User: The target is an ACT domain-containing protein from Thermoprotei, possibly just one domain of it, and the binder is a nanobody.

Target sequence: MERVIKVGACMGMDSLARVINTIRRGKVQVLEISSKLGSNGDINIVIRVRGEESEIEWLRKKILVLVDVTSVEVL

Starting nanobody: EVQLVESGGGLVQPGGSLTLSCAASGFTFSSYDMAWYRQAPGKKRELVAFIETSGSTEYMDSVKGRFTISRDNAKNSVYLQMNSLRAEDTAVYYCAALGGRTSTKSWGQGTLVTVSS

In silico complex, binder last:
Amino acid sequence: MERVIKVGACMGMDSLARVINTIRRGKVQVLEISSKLGSNGDINIVIRVRGEESEIEWLRKKILVLVDVTSVEVL
Amino acid sequence: EVQLVESGGGLVQPGGSLTLSCAASGFTFSSYDMAWYRQAPGKKRELVAFIETSGSTEYMDSVKGRFTISRDNAKNSVYLQMNSLRAEDTAVYYCAALGGRTSTKSWGQGTLVTVSS
């Protein structure tokens, strides 16, 4: 199934790198990644994925536990 | 509103033990994954231990075998048992609640652990 994972984080490009590395450890197909860097290091990352619901939930949890991630929403 | 209050920090000698507690309120505790983080002076905050609603746990490498995270859903509390403490464990320890309807992270105010002779 396809889902969109929206991530809010606070350490700019460092946050982006950590989120990407976390996704690479998962078992989903990445269809699209986009990001928008704001002022003061805020970053919003949008990842469109295809995979099993349990693998997408695993990613939600592993991304949220990252120290610099403030929010994760799965659409 | 999510409220997290850490306690149990203090001064302890190397090799000693402490138990940290985190009392939670304002949310359905049993539905949240919980974690302990720490921040040493001049360093970035880092994950120490993580416990899922299932009871499944994960630890950073440097604390494996020395620290144990646990939860008591009846008491709305999460604990960190710290054994064989070392000077590098000196930090402010923060409890965090992970999840909810918005999948956000909520923090306590922290409790200081100092490991010194």

Where is the site?

Model: The nanobody is modelled against a helix carrying the target's positively charged Arg60, Lys61 and Lys62 and hydrophobic Leu64 and Val65, plus the following loop and a strand around Val72. Numbering is sequential along each chain, not by antibody convention. All structures and binding effects here are computed, and only experiments could confirm them. Each design modifies the baseline, meaning the best design so far.

User: In CDR3, Lys105 hydrogen-bonds to the backbone of target Leu64, Leu66 and Val69 and rests against Leu64. Would K105I be worth keeping?

Model: No, predicted binding declines sharply, and no reliable pose emerges. Isoleucine has no side-chain amine to donate hydrogen bonds, which probably costs the nanobody an anchor.

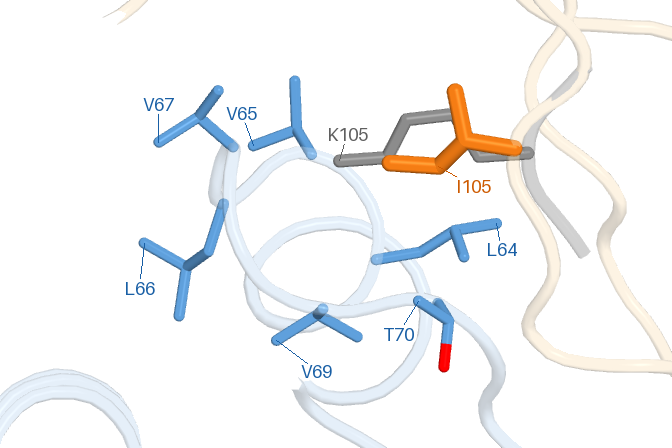
K105I is overlaid on the baseline pose near target Leu64 to Thr70, with the old side chain gray, the new one orange and target residues blue. Each close-up shows one of several predicted models, with close polar atoms joined by dashes; a bond that most other predictions lack is treated as absent in the text.

User: Is K105W, replacing that same backbone-binding lysine, deleterious?

Model: Yes, severely so in the prediction, which cannot place the nanobody with confidence. Tryptophan's bulky ring and lone donor presumably cannot reproduce lysine's bonds either.

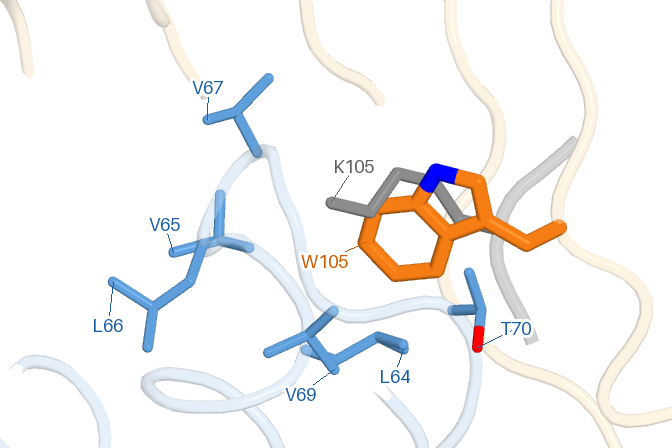
K105W is overlaid on the baseline pose beside target Leu64 to Thr70.

User: Asp33 in CDR1 grazes target Lys61, and Thr102 in CDR3 grazes target Val72. Should I expect D33N/T102L to boost binding?

Model: No, expect a large decline, with no dependable pose. Losing a negative charge near the positive helix may hurt, but the two changes cannot be separated.

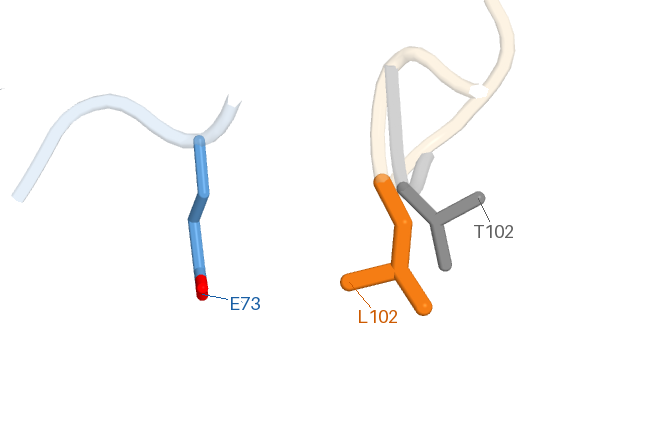
T102L is shown with target Glu73.

User: Glu58 in CDR2 forms a salt bridge with target Lys62. Does E58Q/T102S, which also replaces that lightly touching threonine, weaken or strengthen binding?

Model: It weakens predicted binding and leaves the placement uncertain. Glutamine keeps glutamate's size without its charge, so losing the salt bridge is a plausible cause, though the serine may contribute.

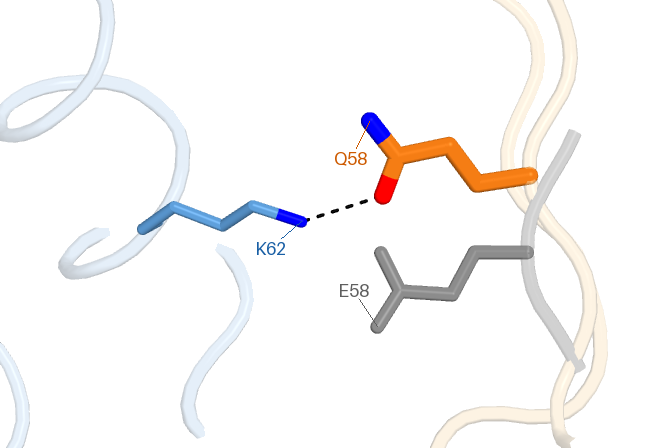
E58Q is shown with target Lys62.

User: Phe50 in CDR2 lies against target Val65, and Thr104 in CDR3 against target Ser71. Does F50M/T104L improve affinity?

Model: No, computed affinity drops. Leu104 still meets target Ser71, but Met50 hardly reaches Val65. Binder Ser103 loses its packing and a hydrogen bond with target Val72, while the backbone of binder Gly100 gains a bond to target Arg60. The losses seem to outweigh that gain.

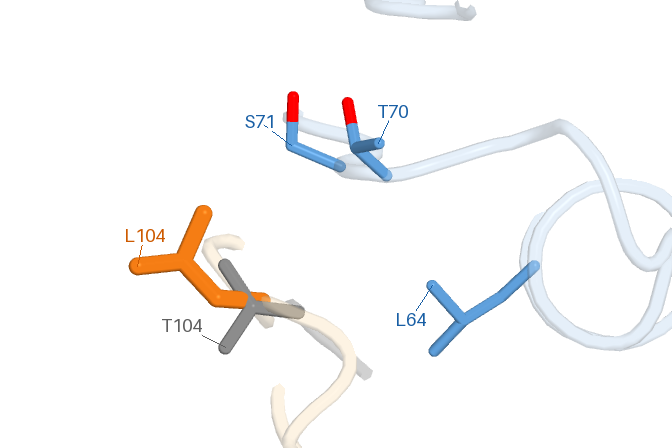
T104L appears with target Leu64, Thr70 and Ser71.

User: Glu52 in CDR2 pairs with target Lys61. Ser103 in CDR3 hydrogen-bonds to target Arg60 and sits against target Val72, bonding to its backbone through both side chain and backbone. Does E52L/S103M undermine what the baseline does well?

Model: Yes, it is predicted to undermine binding. Leu52 touches target Lys61 without a salt bridge, and Met103 keeps only the backbone-to-backbone bond with Val72. Hydrophobic bulk seems a poor exchange for these polar contacts, though either change could be responsible.

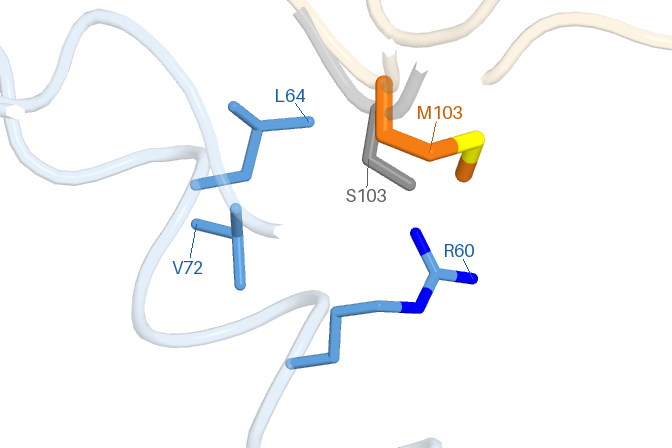
S103M appears with target Arg60, Leu64 and Val72.

User: Would T104Y, replacing the threonine against target Ser71, be worth adopting?

Model: No, modelled binding declines. Tyr104 gives up that contact and only brushes target Leu64, while binder Ser103 loses a hydrogen bond to target Val72. The larger ring may disturb how CDR3 lies along the strand.

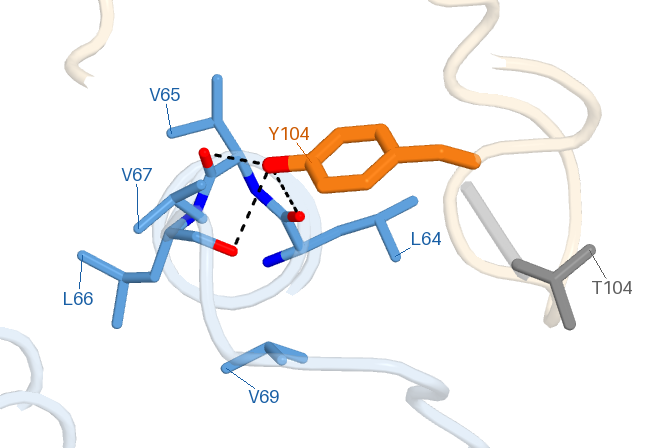
T104Y is shown near target Leu64 to Val67 and Val69, with the old binder overlaid on the new pose.

User: Is E58W, replacing the glutamate paired with target Lys62, deleterious?

Model: Yes, the predicted harm is large, and no convincing pose remains. This lone change suggests the salt bridge matters, although tryptophan's bulk could add to the damage.

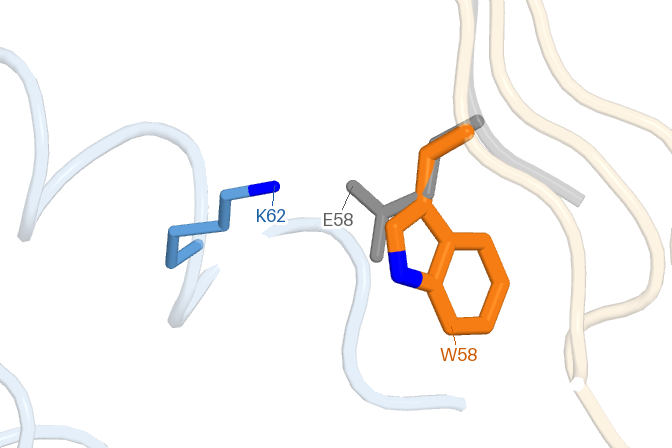
E58W is drawn beside target Lys62.

User: Should I expect a boost from S103L, at the serine bonded to target Arg60 and Val72?

Model: No, expect a decline. The nanobody's position becomes uncertain, plausibly because leucine, like methionine, lacks serine's hydroxyl and needs more room.

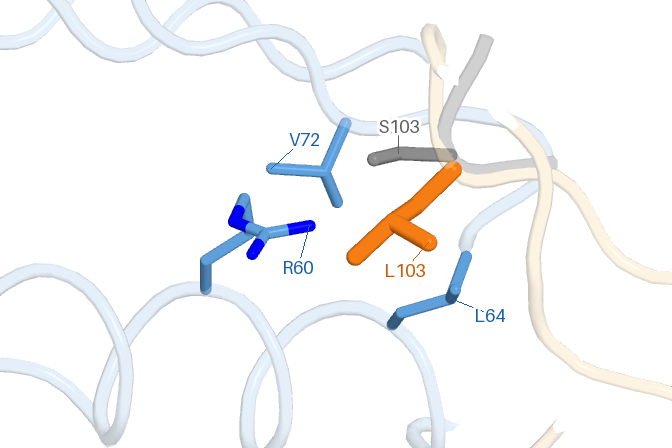
S103L is drawn with target Arg60, Leu64 and Val72.

User: Leu98 in CDR3 nestles against target Leu64 and Val65. Does L98A weaken or strengthen binding?

Model: It greatly weakens computed binding, leaving no trustworthy pose. Alanine is probably too short to cover this hydrophobic patch and shield it from water.

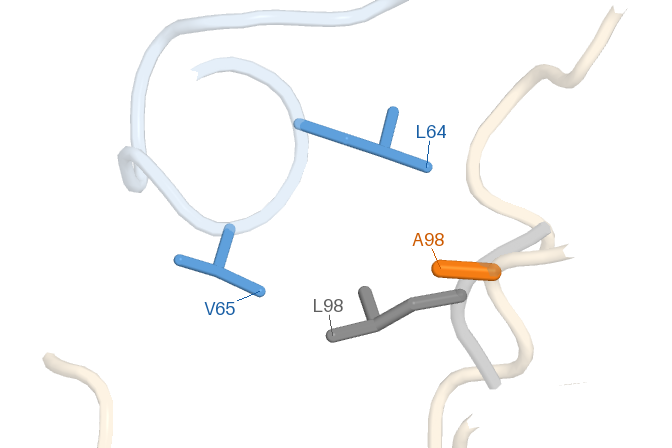
L98A is shown with target Leu64 and Val65.

User: Back at the threonine touching target Ser71, does T104W improve affinity?

Model: No, predicted affinity drops steeply, and the complex has no well-defined arrangement. Together with the tyrosine result, this suggests that large aromatic rings fit poorly here.

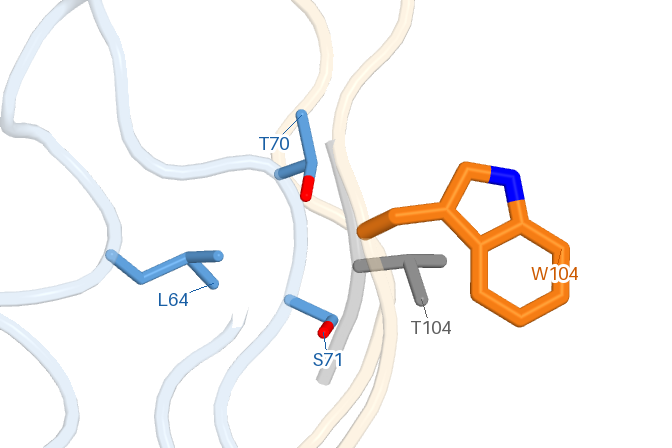
T104W is shown with target Leu64, Thr70 and Ser71.

User: Binder Phe50 contacts target Val65, while Gly99 in CDR3 skims target Arg60 and Leu64. Does F50H/G99D undermine the baseline?

Model: Yes, binding is predicted to suffer. His50 still meets target Val65, Asp99 skims Leu64, and framework Lys44 gains a salt bridge with target Asp14. These contacts do not explain the decline, though added polarity beside a hydrophobic patch might.

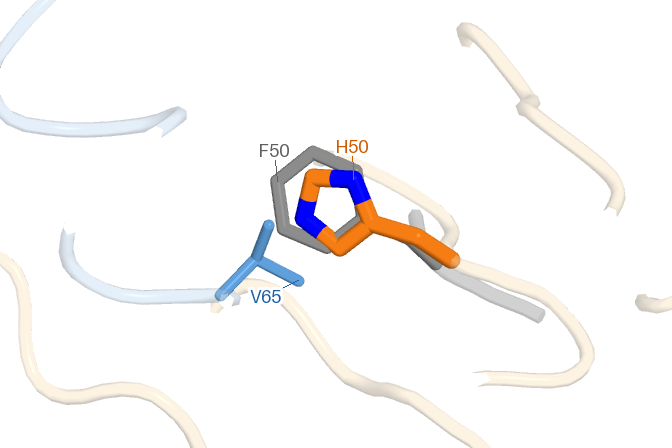
F50H appears beside target Val65.

User: Would E58T/T104M, replacing the partners of target Lys62 and Ser71, be worth keeping?

Model: No, modelled binding falls heavily, without a reliable pose. Threonine cannot form the salt bridge, which fits the other losses at binder position 58, but the methionine may share the blame.

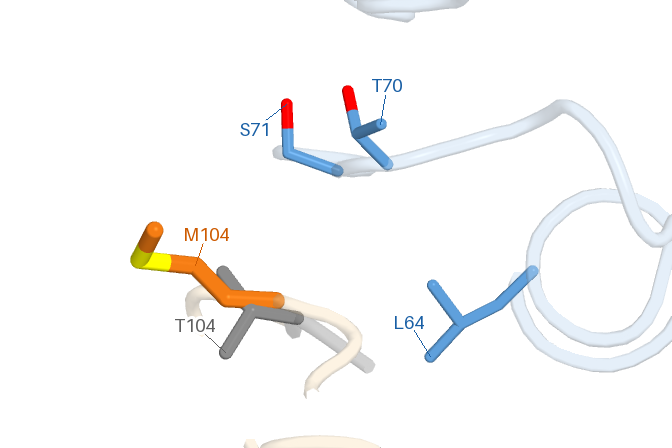
T104M appears with target Leu64, Thr70 and Ser71.

User: Binder Thr102 makes only glancing contact with target Val72. Is T102I deleterious?

Model: No, it is predicted to be advantageous, and this design becomes the baseline. Ile102 rests against target Glu73. Binder Ser103 gains contact with target Leu64 but loses its side-chain bond to Val72, and binder Lys105 gains contact with target Val67. Isoleucine keeps threonine's strand-friendly branching and adds nonpolar surface, which may improve the fit.

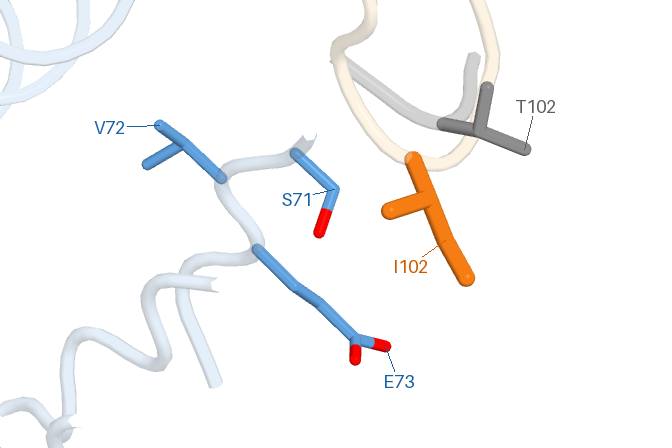
T102I is drawn with target Ser71, Val72 and Glu73.

User: In this baseline, binder Asp33 forms a salt bridge with target Lys61, and binder Leu98 still covers target Leu64 and Val65. Should I expect D33G/L98I to boost binding?

Model: No, expect a steep decline, with the placement unresolved. Glycine removes a charge partner, and isoleucine branches closer to the backbone than leucine, perhaps spoiling the packing. Either could account for it.

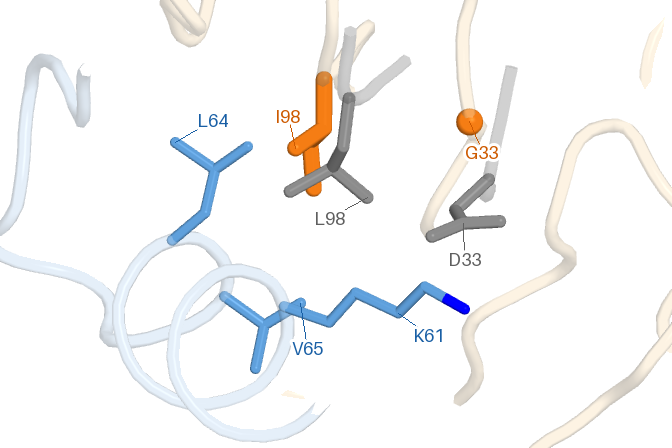
D33G/L98I is drawn with target Lys61, Leu64 and Val65.

User: Binder Ser103 now touches target Leu64 and Val72, hydrogen-bonding to Arg60 and, backbone to backbone, to Val72. Does S103T weaken or strengthen binding?

Model: It weakens predicted binding greatly, and no credible pose emerges. Threonine retains a hydroxyl, so its extra methyl group probably crowds a tight spot, consistent with the leucine and methionine designs.

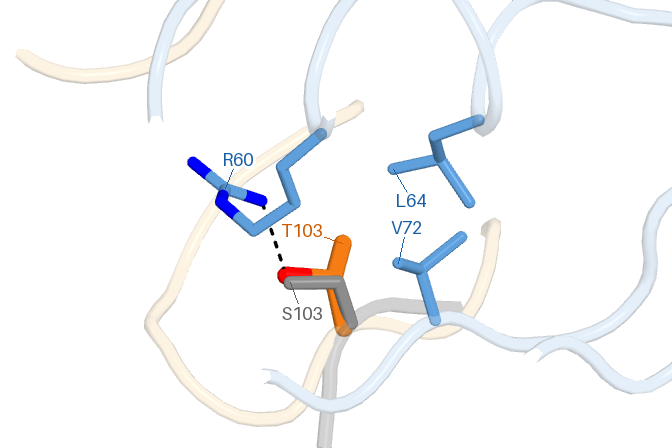
S103T is shown with target Arg60, Leu64 and Val72.

User: With binder Leu98 covering target Leu64 and Val65, and Gly99 just reaching Leu64, does L98S/G99S improve affinity?

Model: No, computed affinity falls sharply, and the pose is indeterminate. Small, polar serine likely leaves the hydrophobic patch uncovered, and replacing glycine may also restrict the loop.

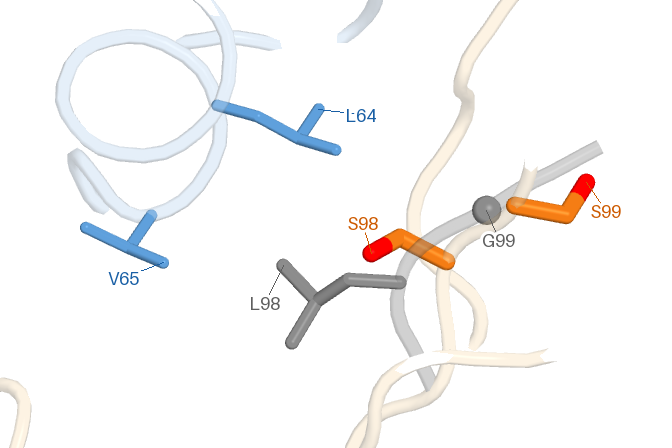
L98S/G99S is shown with target Leu64 and Val65.

User: Binder Asp33 and Glu52 both form salt bridges with target Lys61, and Glu52 also leans against it. Does D33E/E52D undermine the baseline?

Model: No, it builds on it, improving predicted binding, so both changes are kept. Asp52 maintains the bridge to target Lys61, while the longer Glu33 pairs with target Arg60. Glu33 also comes near the like-charged target Glu57, and binder Ser103 and Lys105 lose packing against target Val72 and Leu64, respectively. Giving each acid its own positive partner may outweigh those costs, though neither change can be credited alone.

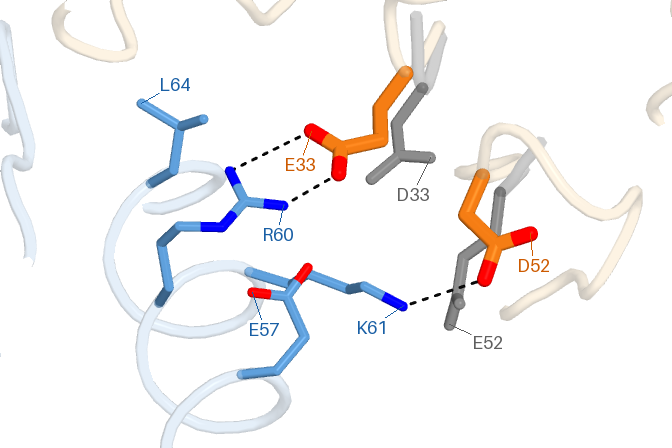
D33E/E52D appears with target Glu57, Arg60, Lys61 and Leu64.

User: Which design is best overall?

Model: The one carrying D33E/E52D/T102I. It is predicted to bind far better than the starting nanobody, with moderate confidence in the modelled interface.

Final sequence: EVQLVESGGGLVQPGGSLTLSCAASGFTFSSYEMAWYRQAPGKKRELVAFIDTSGSTEYMDSVKGRFTISRDNAKNSVYLQMNSLRAEDTAVYYCAALGGRISTKSWGQGTLVTVSS

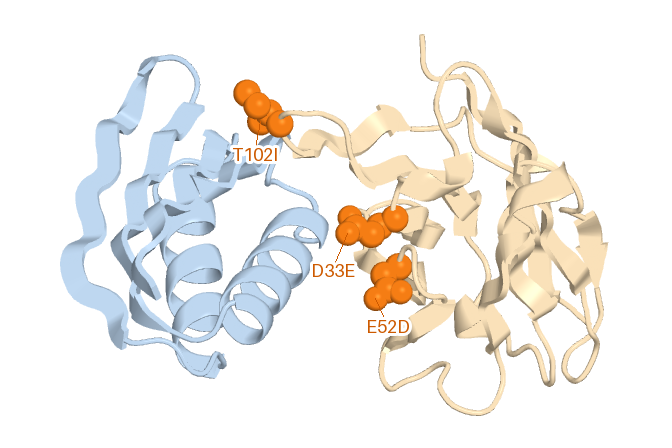
The whole final complex shows the target in pale blue and the binder in pale orange, with the D33E/E52D/T102I side chains as orange spheres.

User: What does this target want from a binder?

Model: The predictions favor acids facing the helix's positive charges: binder Glu33, Asp52 and Glu58 opposite target Arg60, Lys61 and Lys62. They also favor hydrophobic cover, with binder Leu98 over target Leu64 and Val65, and binder Phe50 and Leu47 against Val65. Framework Tyr37 bonds to the backbone of target Val65 and touches Val67, although neither it nor Leu47 is varied here.

Along the target's loop and strand, the favored CDR3 has isoleucine at 102 for packing, a small hydrogen-bonding serine at 103, a compact threonine at 104, and lysine at 105 to donate hydrogen bonds to the target's backbone.

The predictions argue against enlarging binder Ser103, placing aromatic rings at 104, shrinking Leu98, or swapping Lys105 for a hydrophobic residue. Every design that removes an acid at binder position 33, 52 or 58, or replaces Phe50, also fares worse, though most of that evidence comes from paired changes. The predicted gains come from modest adjustments of reach and packing that preserve the charges.